The target is a ParB-like nuclease family protein from Clostridia. Its binding site centres on a β-strand near the N-terminus, where exposed backbone and aromatic side chains are flanked by charged and polar residues.

Target sequence: MRQRYYFATDNGMLIWDVDSMLKAIENNPKDFELRLVDTDVLLRENQDAAVNETYAMETNLEKPCVLAEVGKDHYLLLDGNHRLRKAVREKLSCIICYCLKEEQHQKYIEHYRPKEYERVMAGY

Starting minibinder, 63 residues: QFKFGANIPPDNKEEEYKLFIKALKSSLKRYKKEMGDKISDEEVQRKYERTKEWFLEKMKEEN

Computed backbone of the complex, before any changes:
């Protein structure tokens, strides 16, 4: 099966195909913005992952996480929850991320419908 | 507003559902704790059931 990101609000649910997104970044990394992002910013929206602490400490923090921009300064952490946990444990203030604009990450939403996206994201 | 997000690298469809449900329950437990008296247990249960229904609907769309 493929790695997926599931996101739900009171207004519906969206699913991203993370594996296809990671392949796109690997094939053309210069098409995507690479940025150092504060761990505090990431934790506000992405604190719910149940992570294996032993596995998290084995992750490679040099591998960039992947963020989906859903509003000004609001991001979903599509890939890298274990890396975020390691960064917090090691008291790092920021981590390296690919930041995908809405038009970039929407391509990887399964059965993408613009009005459904707008409804789910209405709080941003 | 309730927000739930999870990255799930499943080995199979049965495991995907179980991991999704586990993550959803954990997220709602945290939401209830954060909201306290502002949200009832019945409201939490409705959010759980509704989100589970959406997951099942999305899985049917793959067919």
């Amino acid at each position: 099966m493929r790695q997926r990101y599931y996101f739900a609000t009171d207004n519906g649910m969206l699913i991203w195909d993370v594996d296809s997104m990671l392949k796109a970044i690997e094939n053309n990394p210069k098409d995507f913005e690479l940025r150092l992002v504060d761990t505090d910013v990431l934790l506000r929206e992405n604190q719910d992952a149940a992570v294996n602490e032993t596995y998290a400490m084995e992750t490679n923090l040099e591998k960039p996480c992947v963020l989906a921009e859903v509003g000004k300064d609001h991001y979903l952490l599509l890939d890298g929850n274990h890396r975020l946990r390691k960064a917090v444990r090691e008291k790092l203030s920021c981590i390296i991320c690919y930041c995908l604009k809405e038009e970039q990450h929407q391509k990887y939403i399964e059965h993408y419908r613009p009005k459904e996206y707008e409804r789910v994201m209405a709080g941003y | 507003q309730f927000k739930f997000g999870a990255n799930i690298p499943p080995d199979n469809k049965e495991e995907e559902y179980k991991l999704f449900i586990k993550a959803l329950k954990s997220s709602l437990k945290r939401y209830k704790k954060e909201m306290g008296d502002k949200i009832s247990d019945e409201e939490v249960q409705r959010k759980y059931e509704r989100t589970k229904e959406w997951f099942l609907e999305k899985m049917k769309e793959e067919n």

The binder pairs its own strand with the target's and adds contacts from two helices. All structures here are computed, and every binding outcome is a prediction drawn from a modelled interface, not a measurement. Each design applies one or more swaps to the reference, the best binder so far, which is initially the starting sequence.

## Design 1: p.Lys47Arg

Lys47, in the binder's second helix, forms a salt bridge with target Asp10. Carrying p.Lys47Arg, the binder forms an interaction predicted to be far weaker than that of the reference. Arginine keeps the bridge, and binder Arg50 also pairs with target Asp10, while binder Phe2 loses its backbone hydrogen bond there. Conserving charge evidently need not conserve the surroundings, though these shifts hardly explain so large a loss.

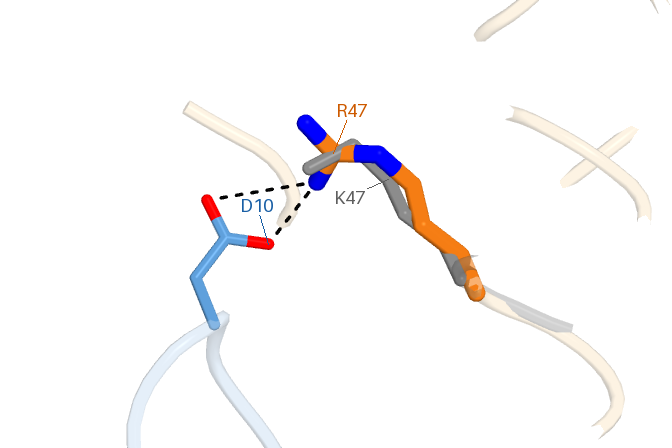
The p.Lys47Arg swap beside target Asp10, with the old side chain gray, the new one orange and the target blue. Here and below, any dashes link polar atoms that lie close in one sampled model; the discussion ignores those that don't recur across predictions.

## Design 2: p.Lys13Tyr

Lys13, in the binder's first helix, rests against target Met1. In the p.Lys13Tyr variant, the binder's predicted hold on the target is essentially unchanged. Tyrosine only grazes that methionine. Binder Leu19 gains contact with target Ala50 and Val51 as binder Lys3 loses its salt bridge to target Glu45, so gains and losses may cancel.

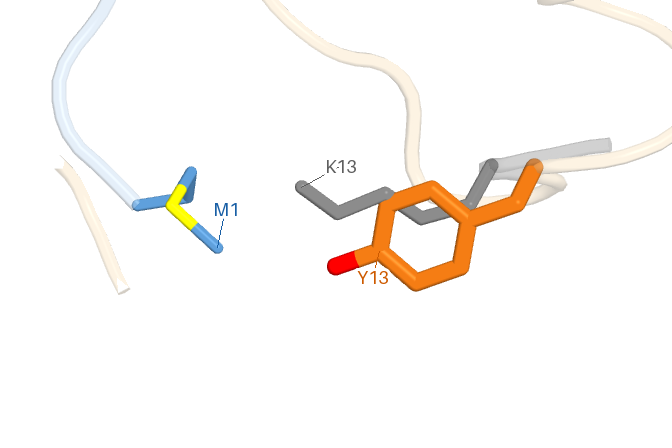
The p.Lys13Tyr swap near target Met1, with the old binder overlaid on the new pose.

## Design 3: p.Ile8Ala and p.Ser27Ala

Ile8, in the binder's strand, pairs its backbone with target Arg4 and leans on target Tyr6. Ser27, in the binder's first helix, hydrogen-bonds to target Asp48. Adding both swaps is expected to make binding weaker. Ala8 loses the pairing and the aromatic contact, while Ala27 touches the aspartate without a hydroxyl to bond with it. Either loss could be responsible.

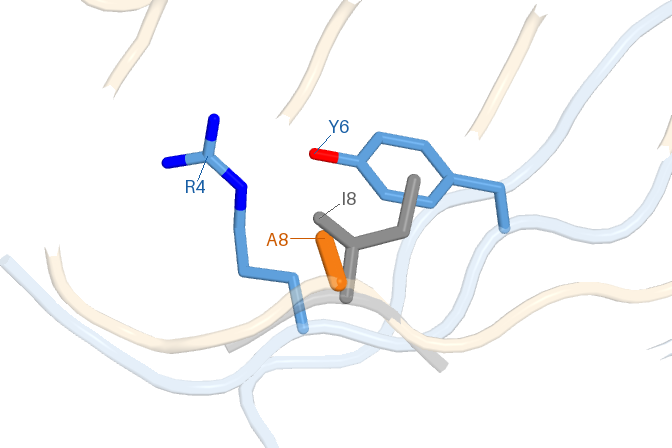
The p.Ile8Ala swap with target Arg4 and Tyr6.

## Design 4: p.Gln1Leu

The binder's first residue, Gln1, brushes target Thr9, Asp10, Asn11 and Gly123. The p.Gln1Leu variant is predicted to bind worse. Leucine retains only a faint contact with target Asp10. A hydrophobic side chain may suit this polar edge poorly, but such light contacts offer little explanation.

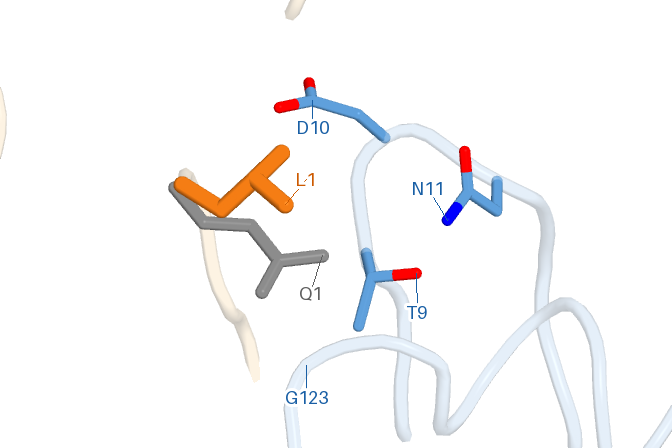
The p.Gln1Leu swap near target Thr9, Asp10, Asn11 and Gly123.

## Design 5: p.Arg30Glu

Arg30, in the binder's first helix, makes a salt bridge with target Asp48. Carrying p.Arg30Glu, the binder forms a modelled interaction that roughly matches that of the reference. The bridge disappears, and glutamate settles against target Ala49. Since even charge reversal is tolerated, this ion pair probably contributes little.

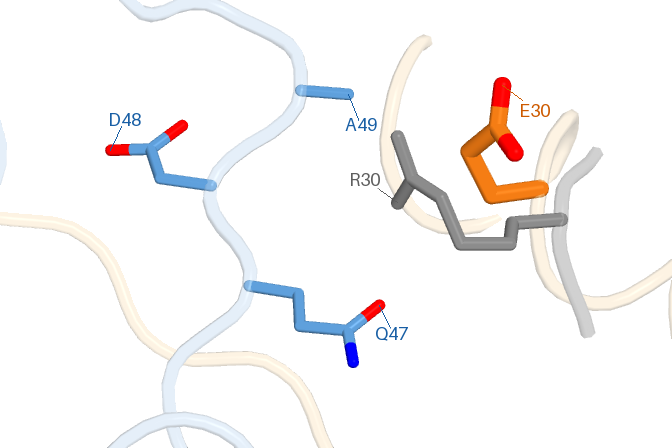
The p.Arg30Glu swap beside target Gln47, Asp48 and Ala49.

## Design 6: p.Asn7Met

Asn7, in the binder's strand, hydrogen-bonds to target Gln3 and the backbone of target Leu78. In the p.Asn7Met variant, the computed hold on the target is weaker. Methionine still lies against the glutamine but makes neither bond, suggesting that the position depends on the amide's polar chemistry.

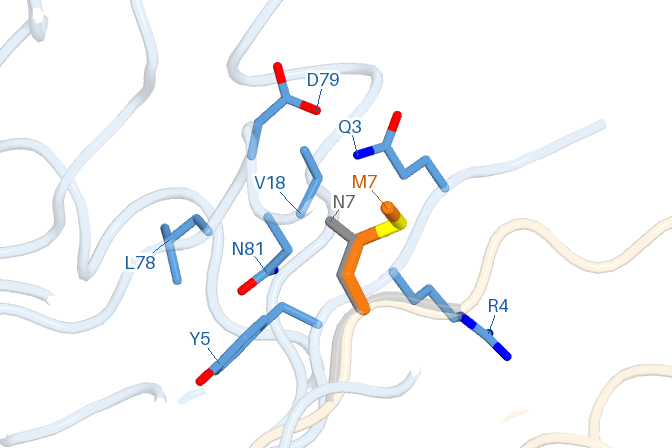
The p.Asn7Met swap among target residues including Gln3, Tyr5, Leu78 and Asn81.

## Design 7: p.Gly5Tyr

Gly5, in the binder's strand, makes only light contact with target Tyr5, Tyr6 and Phe7. Adding p.Gly5Tyr is expected to make binding much weaker. The new residue meets target Tyr5, Phe7, Asn46, Asp48 and Ala49 and hydrogen-bonds to the backbone of target Glu45. However, binder Lys3 loses its contact with target Phe7 and its bridge to target Glu45. The rigid ring may gain its place at a neighbour's expense.

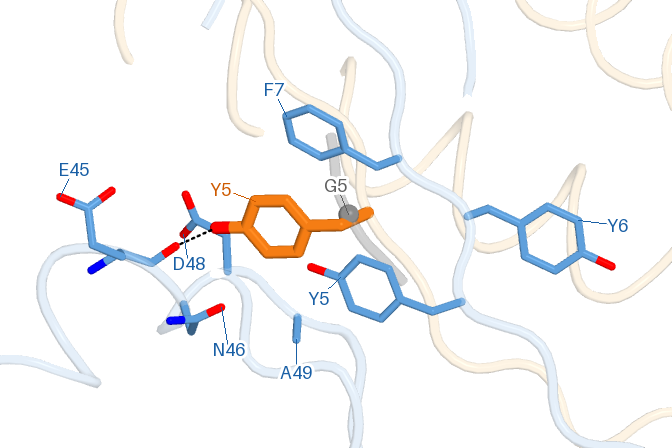
The p.Gly5Tyr swap among target residues including Tyr5, Phe7, Glu45 and Asp48.

## Design 8: p.Phe4Tyr and p.Asn12Glu

Phe4, in the binder's strand, lies against target Ala8 and pairs with its backbone. Asn12, in a binder loop, skims target Met1. The variant with both swaps is predicted to bind far worse. Both new residues keep the old contacts, which therefore neither explain the loss nor single out a swap.

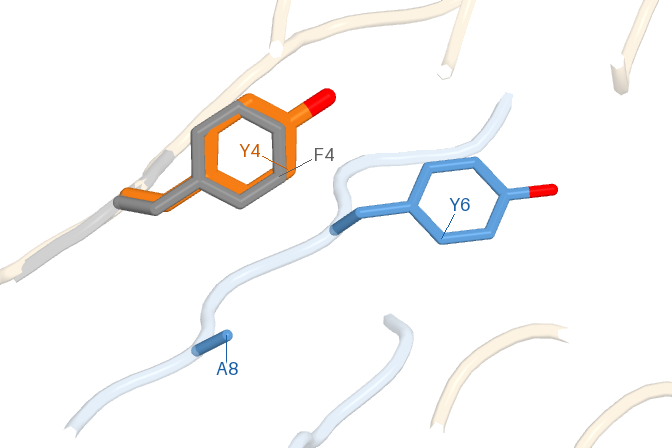
The p.Phe4Tyr swap with target Tyr6 and Ala8.

## Design 9: p.Phe2Gln

Phe2, near the binder's N-terminus, hydrogen-bonds through its backbone to target Asp10. Carrying p.Phe2Gln, the binder forms a weaker predicted interaction than the reference does. The backbone bond survives, but binder Lys3 parts from target Phe7 and binder Asn7 from target Gln3. The original ring may help position the strand indirectly.

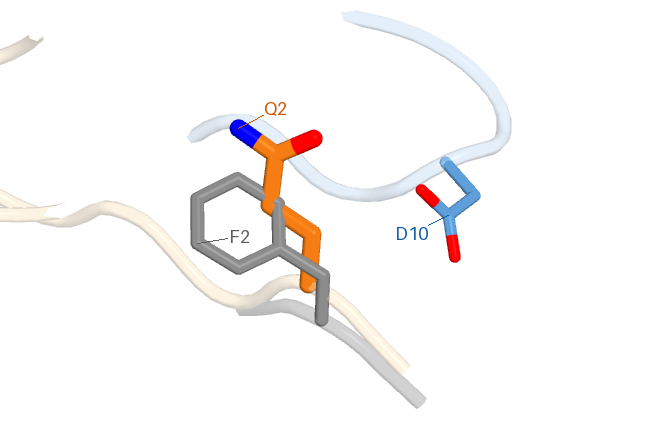
The p.Phe2Gln swap beside target Asp10.

## Design 10: p.Thr51Trp

Thr51, in the binder's second helix, just reaches target Ala8 and Met13. In the p.Thr51Trp variant, the predicted hold is far weaker. The complex cannot be modelled reliably, so no new contacts can be assigned. One possibility is that the large indole ring finds too little room.

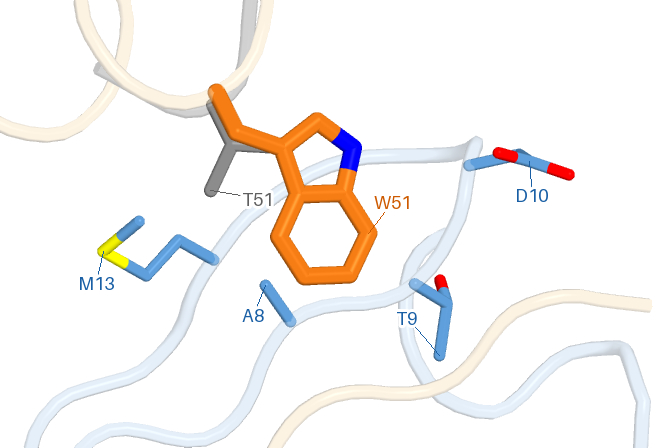
The p.Thr51Trp swap with target Ala8, Thr9, Asp10 and Met13.

## Design 11: p.Phe4Tyr and p.Ala6Asp

Binder strand residues Phe4 and Ala6 pair their backbones with target Ala8 and Tyr6, respectively. Adding both swaps is expected to weaken binding greatly. The strand slips by two residues: binder Tyr4 now pairs with target Tyr6, and binder Phe2 with target Ala8, leaving binder Asp6 unpaired. Aspartate is a poor strand former and may encourage the slip, but its effect is not isolated.

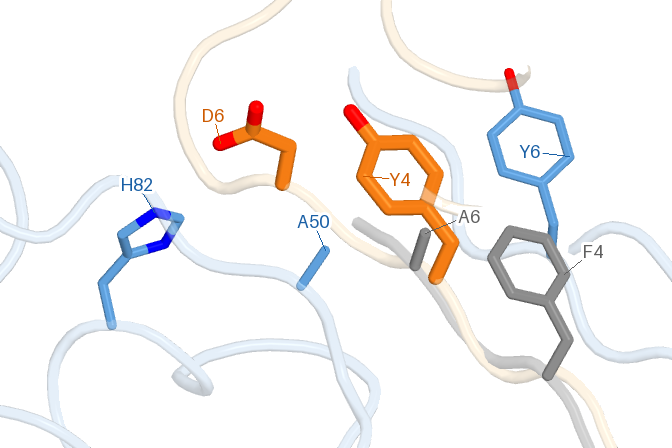
The p.Ala6Asp and p.Phe4Tyr swaps near target Tyr6, Ala50 and His82, with the old binder overlaid on the new pose.

## Design 12: p.Ala6Leu

Binder Ala6 engages target Tyr6 backbone to backbone. The p.Ala6Leu variant is predicted to bind about as well as the reference. Leucine preserves the pairing and adds no contact of its own, so this position seems to contribute mainly through its backbone.

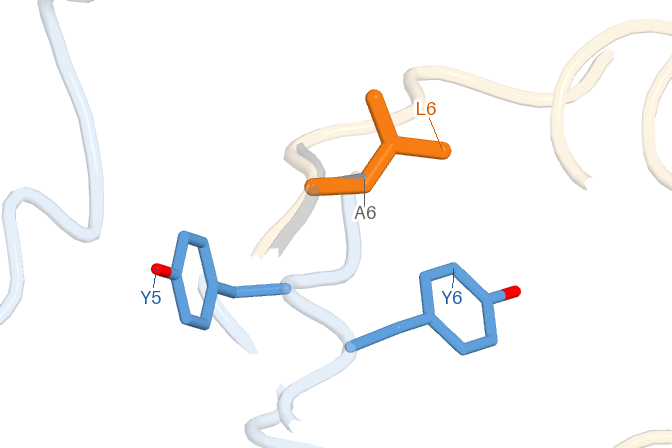
The p.Ala6Leu swap beside target Tyr5 and Tyr6.

## Design 13: p.Phe4Tyr

Binder Phe4, the strand partner of target Ala8, now changes alone. Carrying p.Phe4Tyr, the binder forms a far weaker computed interaction. Tyrosine keeps the local contacts, but binder Phe20 loses target Tyr6 and binder Lys13 loses target Met1. The added hydroxyl may disturb how the first helix sits against the strand. This swap could by itself account for the losses in designs 8 and 11.

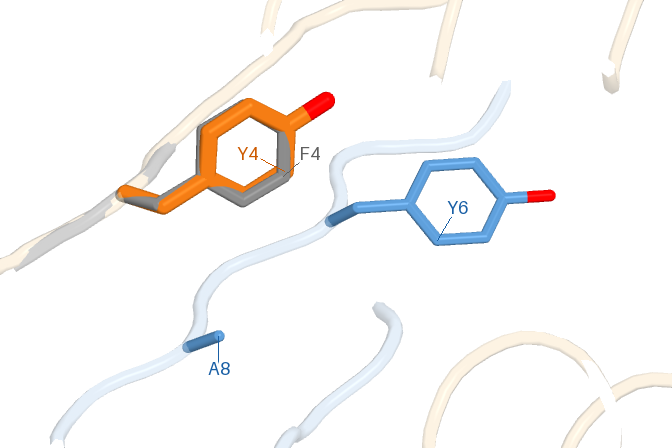
The lone p.Phe4Tyr swap with target Tyr6 and Ala8.

## Design 14: p.Met59Lys

Met59, in the binder's second helix, lies at the fringe of target Arg4, Tyr6 and Ile15. In the p.Met59Lys variant, the predicted hold is stronger. Lysine runs alongside target Tyr6 and hydrogen-bonds to it, apparently outweighing the nearby positive charge of target Arg4 and some contacts lost elsewhere. This design replaces the starting sequence as the reference.

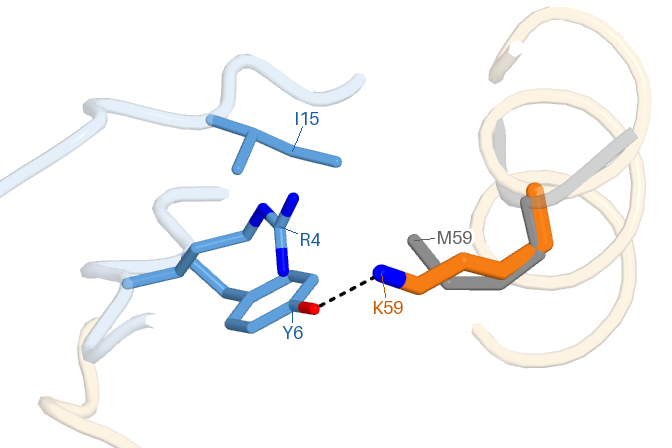
The p.Met59Lys swap with target Arg4, Tyr6 and Ile15.

## Design 15: p.Pro9Arg and p.Trp54Arg

Pro9, in the loop after the binder's strand, grazes target Gln3. Trp54, in the binder's second helix, covers the target's turn from Asp10 to Met13. Adding both swaps is expected to make binding tighter. Arg9 hydrogen-bonds to target Gln3, while Arg54 bonds to the backbone of target Thr9 and Asp10 and stays against target Gly12 and Met13. Long hydrogen-bond donors plausibly suit these polar patches, though neither swap can be credited alone. Both join p.Met59Lys in the reference.

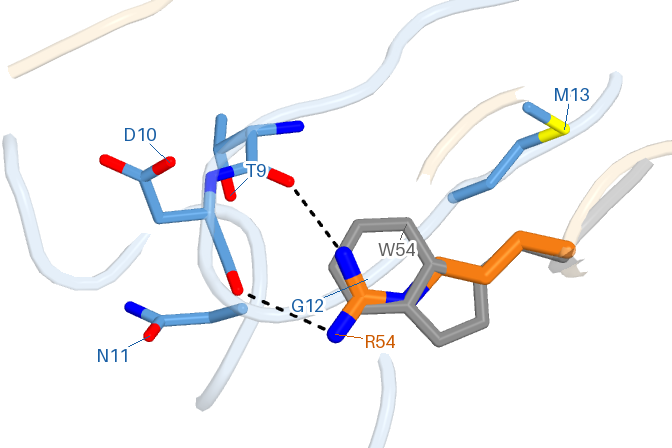
The p.Trp54Arg swap along target Thr9 to Met13.

## Design 16: p.Glu16Leu

Glu16, in the binder's first helix, forms a salt bridge with target Arg4 and a hydrogen bond with target Tyr6. The p.Glu16Leu variant is predicted to bind about equally well. Leucine trades those bonds for nonpolar contact with the tyrosine, which may compensate. The swap is not kept.

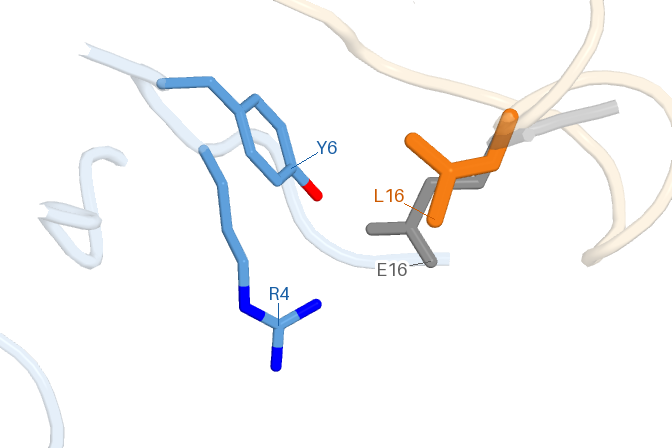
The p.Glu16Leu swap beside target Arg4 and Tyr6.

## Design 17: p.Arg9Lys and p.Asp11Phe

In the binder's loop, Arg9 hydrogen-bonds to target Gln3 and Asp11 brushes target Met1. Carrying both swaps, the binder forms a modelled interaction comparable to that of the reference. Lys9 loses that bond but touches target Gln3 and Tyr55, and its backbone bonds to target Thr54, which Phe11 also meets. The exchange appears even, and the reference stands.

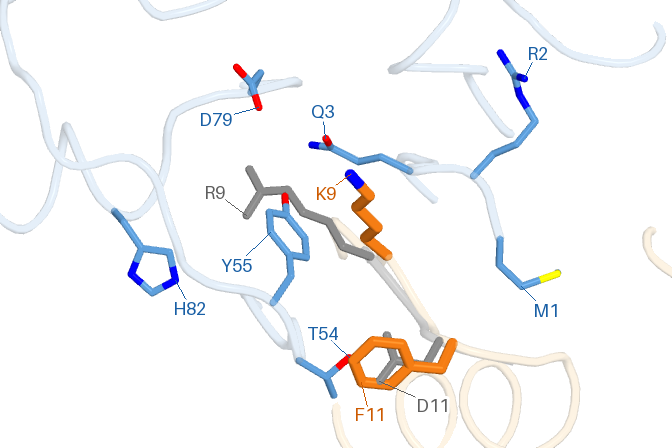
The p.Arg9Lys and p.Asp11Phe swaps among target residues including Met1, Gln3, Thr54 and Tyr55.

## Design 18: p.Gln1Gly and p.Asp11Gly

Binder Gln1 skims the turn around target Asp10, and binder Asp11 scarcely reaches target Met1. In the double-glycine variant, the predicted hold is about the same. Both positions remain marginal to the interface, which probably explains why removing the side chains together matters little. Neither swap is kept.

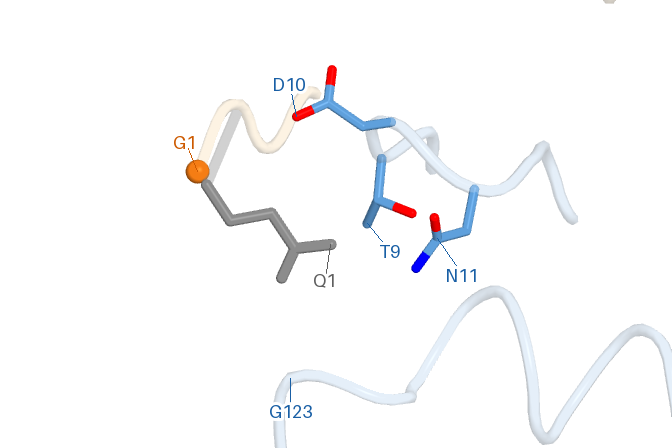
The p.Gln1Gly swap near target Thr9, Asp10, Asn11 and Gly123.

## Design 19: p.Gly5Lys

In the reference, binder Gly5 lightly touches target Tyr5, Tyr6, Phe7 and Asp48. Adding p.Gly5Lys is expected to make binding tighter. Lysine lies against target Phe7, Ala49 and Leu76, forms salt bridges with target Glu45 and Asp48, and hydrogen-bonds to that glutamate's backbone. New backbone pairing also links binder Lys5 to target Ala50, and binder Asn7 to target Ala50 and Asn52. Unlike tyrosine, a flexible chain with a positive tip can probably thread this space and complement its acidic rim. The swap is kept.

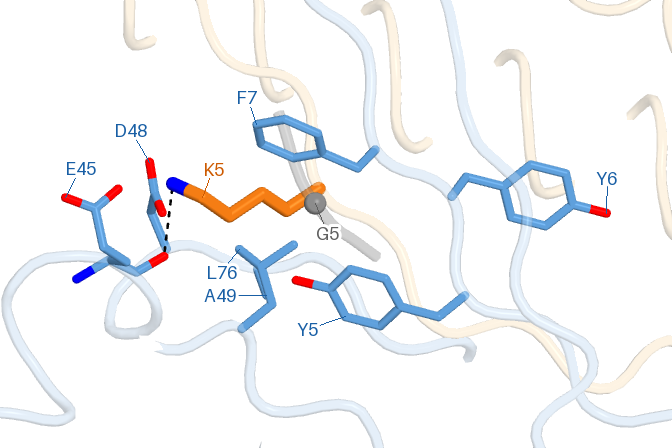
The p.Gly5Lys swap among target residues including Phe7, Glu45, Asp48, Ala49 and Leu76.

## What the target favors

The best design combines p.Gly5Lys, p.Pro9Arg, p.Trp54Arg and p.Met59Lys. Its interface is modelled with confidence, and it is predicted to bind far better than the starting binder.

Final sequence: QFKFKANIRPDNKEEEYKLFIKALKSSLKRYKKEMGDKISDEEVQRKYERTKERFLEKKKEEN

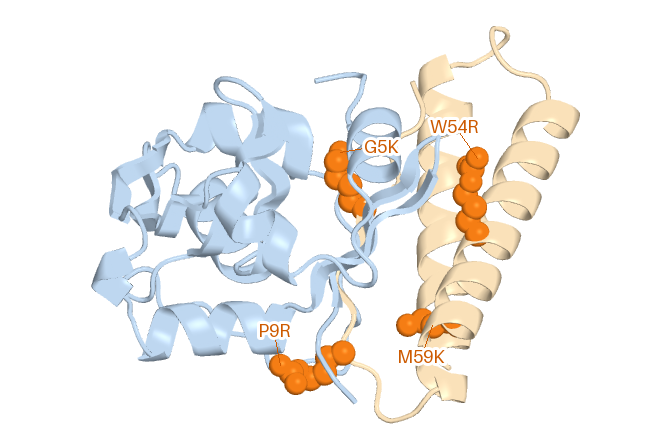
The final complex, with the target pale blue, the binder pale orange and the changed side chains as orange spheres.

The predictions favor a binder strand whose positions 4, 6 and 8 pair with target Ala8, Tyr6 and Arg4. Along it, they favor phenylalanine at 4, lysine at 5 facing the target's acidic Glu45 and Asp48, and a hydrogen-bonding asparagine at 7. Position 6 accepts alanine or leucine. Binder Ile8, Phe20 and Phe55 provide nonpolar cover for target Tyr6, and the two rings also meet target Met13.

Around this core, the predictions favor long, basic side chains: arginines at binder positions 9 and 54, introduced together, and lysine at 59, although its contacts with target Tyr6 do not persist in the final model. Positions 13, 16 and 30 tolerate the swaps tried.

The changes to avoid are bulky aromatics at binder positions 5 and 51, leucine at 1, loss of the ring at 2 or the amide at 7, and trimming 8 and 27 together. Even conservative swaps need care, since tyrosine at 4 and arginine at 47 each bring a large predicted loss.